# Nanobody design against a Rhodobacterales cupin domain protein

Target, a cupin domain protein from Rhodobacterales: MNYAKIYSDPNGVSHFRDVEVSFSPSDFASKTNPVLKSVFLSSDAGFVSVPSGWDSGWHNSPGDGFAILLQGSVEIEVGDGQVRRFSSGEVWRSTDVAGRGHVSRVVSEEDALIYMTIITNPENKT

Starting nanobody, numbered sequentially rather than by an antibody scheme: QVKLQQSGGGLVQPGGSLRLSCAASESIESFVNLGWYRQAPGNQRELVATIPSLEEISYADSVKGRFTISRDNAKNTVYLQMNNLEPGDTAVYYCNLKIALNILSAYDYWGQGTQVTVSS

Computed backbone of the complex, before any changes:
Amino acid sequence: MNYAKIYSDPNGVSHFRDVEVSFSPSDFASKTNPVLKSVFLSSDAGFVSVPSGWDSGWHNSPGDGFAILLQGSVEIEVGDGQVRRFSSGEVWRSTDVAGRGHVSRVVSEEDALIYMTIITNPENKT
Amino acid sequence: QVKLQQSGGGLVQPGGSLRLSCAASESIESFVNLGWYRQAPGNQRELVATIPSLEEISYADSVKGRFTISRDNAKNTVYLQMNNLEPGDTAVYYCNLKIALNILSAYDYWGQGTQVTVSS
Repeated sequence: MNYAKIYSDPNGVSHFRDVEVSFSPSDFASKTNPVLKSVFLSSDAGFVSVPSGWDSGWHNSPGDGFAILLQGSVEIEVGDGQVRRFSSGEVWRSTDVAGRGHVSRVVSEEDALIYMTIITNPENKT
Repeated sequence: QVKLQQSGGGLVQPGGSLRLSCAASESIESFVNLGWYRQAPGNQRELVATIPSLEEISYADSVKGRFTISRDNAKNTVYLQMNNLEPGDTAVYYCNLKIALNILSAYDYWGQGTQVTVSS
């Protein structure tokens, strides 16, 4: 499983990086056929519905967090000029809390439905 | 409402050092980002150094190796140690604290600004 990471370089220019999710075994319910987990602690989370044709303008992420696109299509432009389009089932993480930030645009005819989080701990701290 | 009170700064000769301080009126342990910015006359405010809550400390290329950002949680204070100062470092320096409100919004708090002048 991969997600796109939006991050700021030291000069405040945002970029994309592809990140592979690191899974570890859990003995929840079965020790011989374990589930795999990658766990983040969240301080806030919820569903967001964004109108078709919406354009955020340039902004910073309010915090380090994930966005899971459930419906629609979103195009994200970053400070180095790259643009990526996301479809249902795709995930990005925004860490550009300072610097130029990014632009998000709903490019589908339907509204975008997104589950969003603000995380407080890196993957390996619990 | 968090208030940021800056101190330090002043006039220094090239090659000199200064330490800037930024004291918060409340705890800074729940930050999203701590940072120092600077603005010279006629220029836009530029990023100097940051401590993101979940990422590595970072420095603008123009100050890397000369400036060090740090913090003291017990004193709710952020510091900028500036060594080997150059005339190009002359600016008003601002500290910034970002705190997330929810998944869609955050607050940015700014210090009042501190003048740093490096004589040429």

All structures and effects were computed, and none was measured experimentally.

## Round 1: V32Y and I103Y

Upon swapping in V32Y and I103Y, the complex was predicted to form less readily. In CDR1, V32 had rested on target G63 and V97, whereas tyrosine met P62 and G63. In CDR3, Y103 kept the backbone hydrogen bond to target D44 but left A45 and G46 for V48 and I118. Binder E55 also lost its salt bridge to target R93. The rings may have been too bulky, though neither was tested alone.

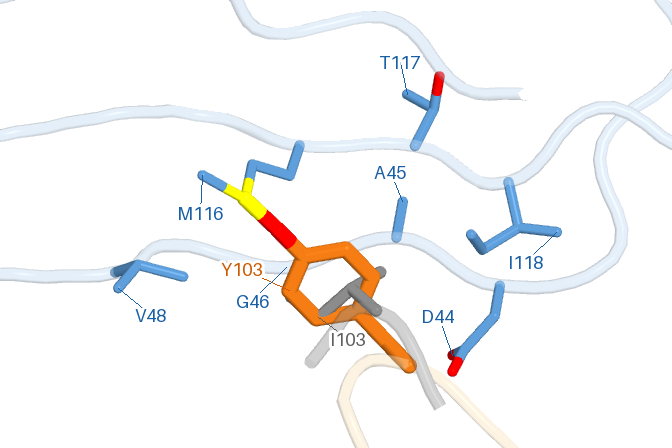
I103Y near target D44, A45, G46 and M116, with the old side chain gray, the new one orange and target residues blue. Here and below, any dashes link polar atoms that lie close in one sampled model; the description keeps to bonds found in a majority of the models.

## Round 2: I103N and L104S

I103N with L104S rendered the binder far less potent in the predictions. I103 had covered target strand residues including A45, G46 and M116, and L104 had lain against V48. The variant could not be placed reliably, suggesting that small polar side chains suited this largely nonpolar patch poorly.

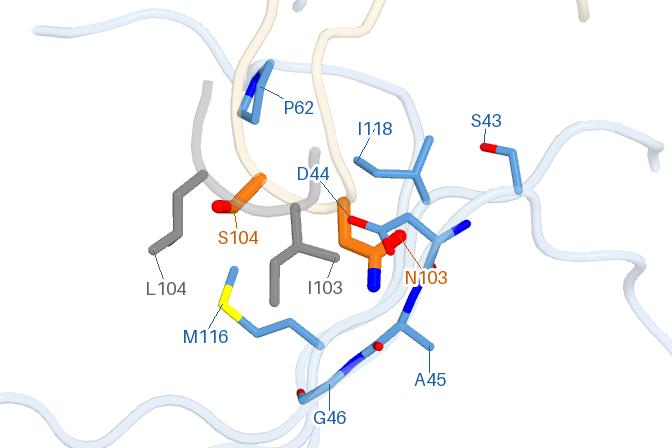
I103N and L104S overlaid on the parent's pose, near target D44, G46 and M116.

## Round 3: L104V

If tested, L104V should come out about level with the parent sequence. Valine preserved the contact with target V48, which binder I103 now reached too. A shorter hydrophobic side chain apparently sufficed, but the swap was not kept.

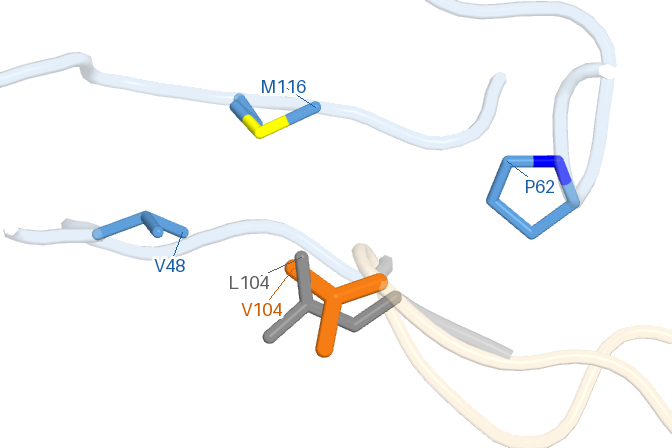
L104V beside target V48, P62 and M116.

## Round 4: K98Q

The change was K98Q, and the predicted hold on the target was much looser. This CDR3 lysine had leaned on V97 in a target loop, while glutamine hydrogen-bonded to that residue's backbone instead. Nonpolar contact from the lysine's long stem was probably worth more than the new bond.

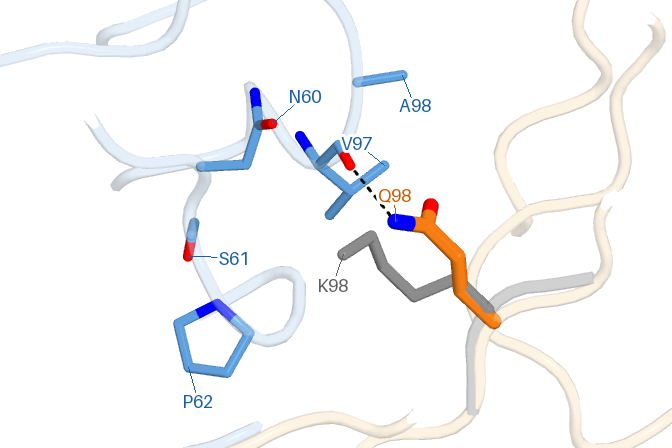
K98Q near target N60, P62 and V97.

## Round 5: V32I and I103L

The V32I, I103L variant bound worse than the parent sequence in the model. I32 still met target G63 and V97, and L103 covered the same strand residues as isoleucine but lacked the backbone hydrogen bond to D44. Even these conservative swaps may have disturbed the fit, though their effects could not be separated.

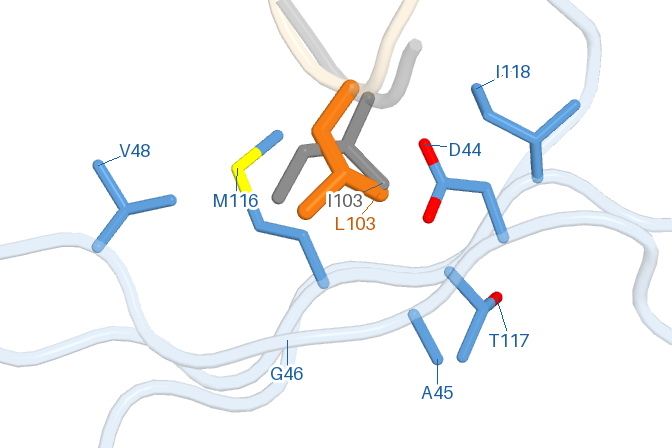
I103L against target D44, A45, G46 and M116.

## Round 6: N33R and Y59W

N33R and Y59W in the binder were expected to lower affinity sharply. N33 in CDR1 had contacted target V97, and Y59 in CDR2 had only grazed P10. No dependable binding arrangement emerged. Either larger side chain could have crowded the target's loops, and arginine also brought a charge beside nonpolar V97.

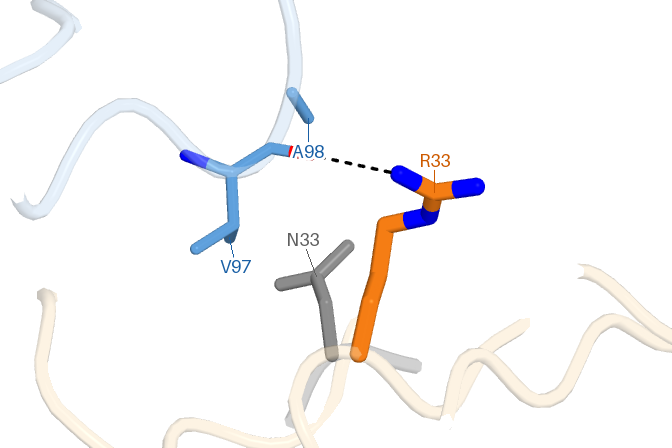
N33R beside target V97 and A98.

## Round 7: V32F

Upon the V32F swap, the modelled complex formed far less readily. Phenylalanine retained target G63 and V97 and added P62, while binder L54 lost target T120. Every enlargement of V32 had appeared in a losing variant, hinting at limited room, but the contacts did not explain so large a drop.

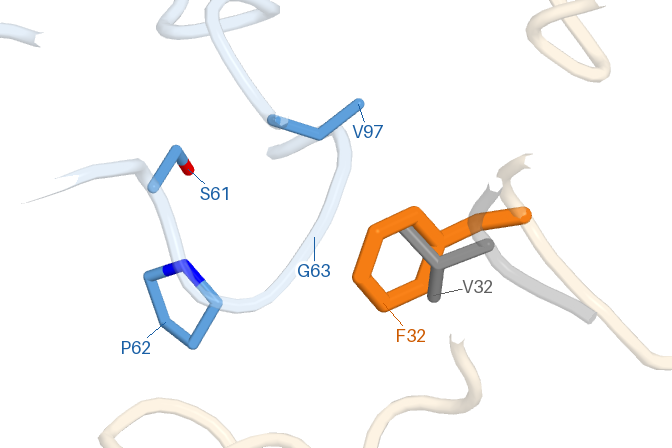
V32F against target P62, G63 and V97.

## Round 8: S58V and I103R

S58V with I103R made the binder much less potent, as computed. S58 in CDR2 had touched target P10, and the variant had no trustworthy placement. Arginine at 103 may have been a poor match for the nonpolar surface around target A45 and M116, despite acidic D44 nearby, but S58V could have contributed.

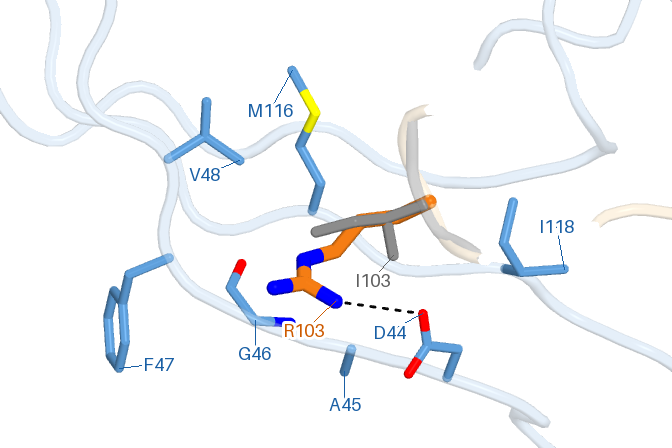
I103R near target D44, A45, G46 and M116.

## Round 9: I103L and L104R

In a test, I103L with L104R would be expected to fall behind the parent sequence. This time L103 kept the backbone bond to target D44. R104 gave up leucine's contact with V48 and merely brushed D44, and the salt bridge from binder E55 to target R93 disappeared. Trading a hydrophobic contact for an unpaired charge was a plausible cost, though I103L was also present.

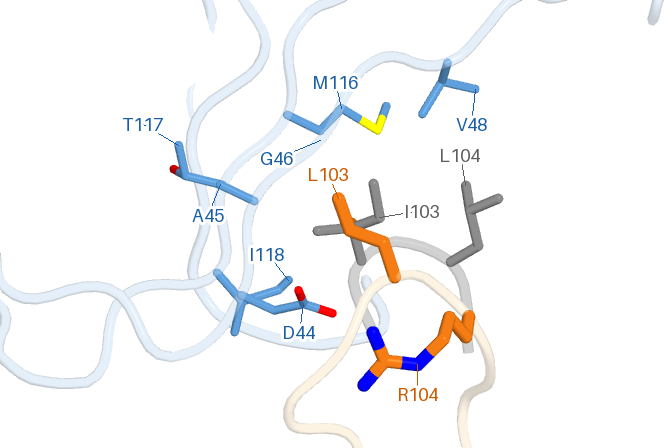
I103L and L104R near target D44, V48 and M116.

## Round 10: N102W

The change was N102W, and the computed grip on the target was looser. This CDR3 asparagine had skimmed target D44, P62 and I118, whereas tryptophan settled against D44 alone. A large ring may have gained little beside an acidic residue, and new contacts elsewhere, such as binder L104 with target M116, did not compensate.

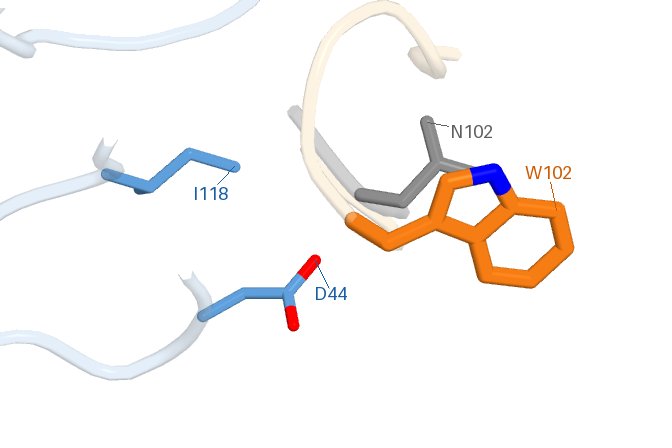
N102W beside target D44 and I118.

## Round 11: K98L

The K98L variant was predicted to bind better, and it became the parent sequence. Like lysine, leucine lay against target V97, but without a charge. Together with K98Q, this suggested that the site favored nonpolar contact. Binder L54 lost target I119 and T120, while framework L47 gained target G12 and framework Y37 hydrogen-bonded to the backbone of target G99. That bond had also appeared in losing variants, so it was unlikely to explain the gain alone.

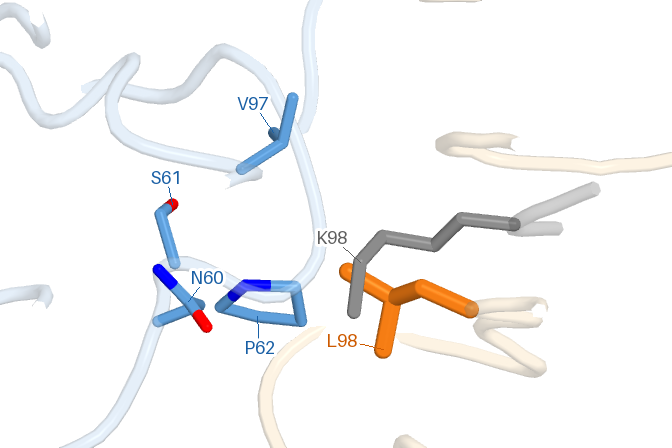
K98L near target N60, P62 and V97.

## Round 12: L54F and Y107E

L54F and Y107E were expected to raise affinity, and both were carried forward. In the parent sequence, L54 in CDR2 had contacted only target P122. Phenylalanine kept this and spread across G63, D64, T95 and V97. Position 107 in CDR3 made no lasting target contact with either residue. The ring's broader coverage was the likelier cause, although neither swap was isolated.

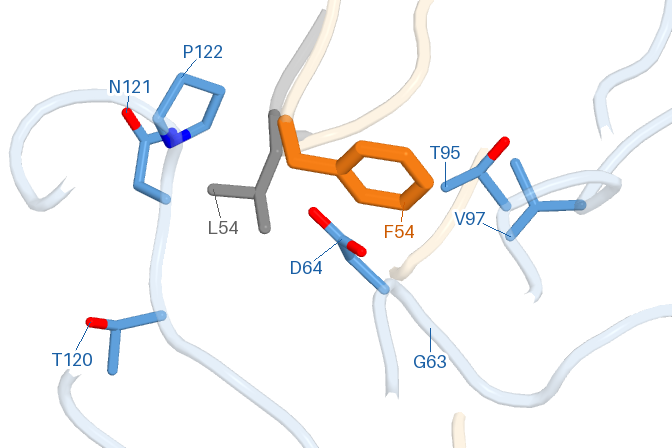
L54F among target G63, D64, T95, V97 and P122.

## Round 13: F54M and Y59N

Upon introducing F54M and Y59N, the complex was computed to form much less readily, and its geometry was uncertain. Flexible methionine may have failed to replace the flat ring against target G63, D64, T95 and V97. Y59 had made only slight contact with target P10, but it could have supported the binder's own structure.

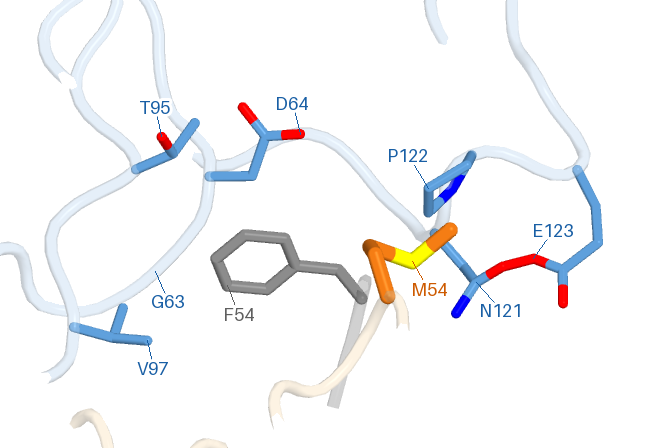
F54M overlaid on the parent's pose, near target G63, D64, T95 and V97.

## Round 14: T50W

T50W left the binder about equally potent in the predictions, and was not retained. T50 in CDR2 had hardly reached target A98. Tryptophan contacted A98 and S8 and hydrogen-bonded to the backbone of P10. There seemed to be room for a ring, but the added contacts brought no clear benefit.

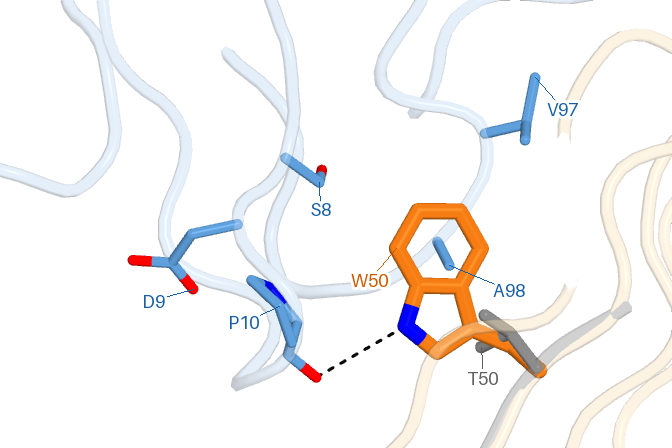
T50W beside target S8, P10 and A98.

## Round 15: T50E and F54Y

If tested, T50E with F54Y should trail the parent sequence by a wide margin. The model gave no credible arrangement from which to read contacts. Glutamate may have placed an unpartnered charge by target A98, or the tyrosine hydroxyl may not have fitted where F54 had nestled against target G63 and D64.

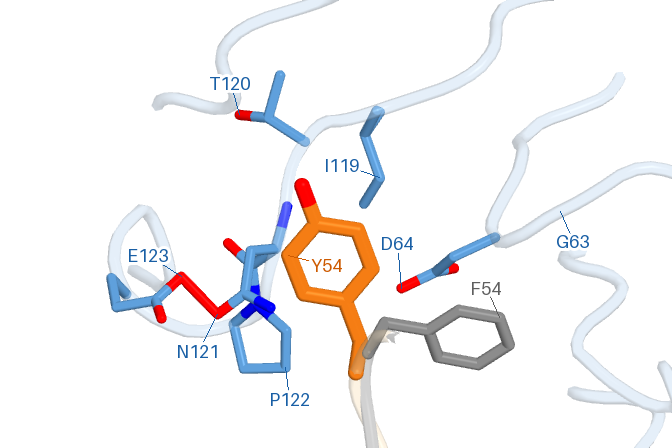
F54Y overlaid on the parent's pose, near target G63, D64 and P122.

## Round 16: T50H and D108H

The changes were T50H and D108H, and the predicted hold was tighter, so both were kept. H50 sat against target A98, which threonine had only grazed. In CDR3, D108 had lacked a steady partner, whereas H108 both touched and hydrogen-bonded to target N60. Binder V32 lost target V97. Since a ring at 50 had been neutral in T50W, the N60 contact may have mattered more, but the pair was never separated.

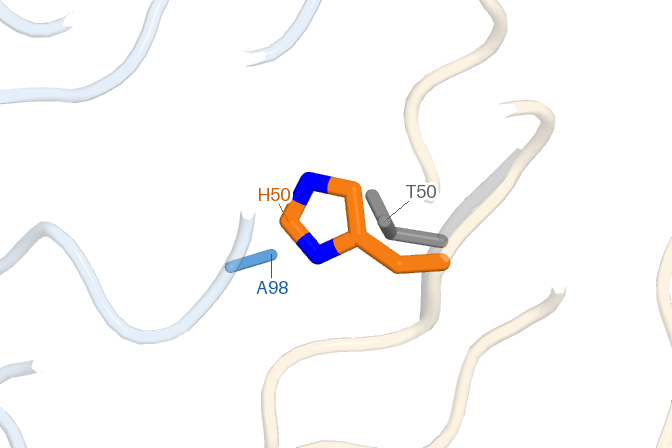
T50H beside target A98.

## The resulting design

The best design carried T50H, L54F, K98L, Y107E and D108H. It was predicted to bind far better than the starting nanobody, with a confidently modelled interface.

Final sequence: QVKLQQSGGGLVQPGGSLRLSCAASESIESFVNLGWYRQAPGNQRELVAHIPSFEEISYADSVKGRFTISRDNAKNTVYLQMNNLEPGDTAVYYCNLLIALNILSAEHYWGQGTQVTVSS

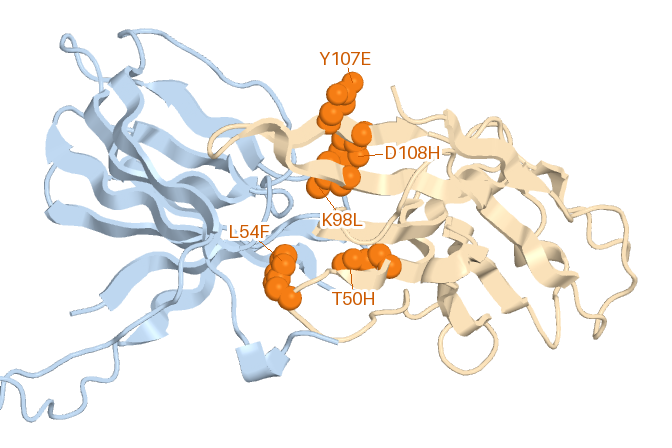
The whole final complex, with the target pale blue, the binder pale orange and side chains that differ from the start as orange spheres.

## What the target wants from a binder

The predictions favored hydrophobic coverage of two target regions. Around the loop residues P62, G63 and V97, they favored a small valine at binder position 32, leucine at 98 and phenylalanine at 54, with N33 retained. On the strands bearing A45, G46, V48, M116 and I118, they favored isoleucine at 103 and leucine or valine at 104.

Around these regions, the favored design had binder H108 hydrogen-bonded to target N60 and binder H50 against target A98. Framework Y37 and D61 bonded to target G99 and N11, and framework L47 lay on target N11, G12 and A98, though these framework positions were never varied.

The predictions argued against phenylalanine at 32, glutamine at 98 and tryptophan at 102. Less certainly, because the swaps came in pairs, they disfavored polar or charged side chains at 103 and 104, arginine at 33, glutamate at 50, and replacing F54 or Y59. An added contact or hydrogen bond was not by itself a sign of better predicted binding.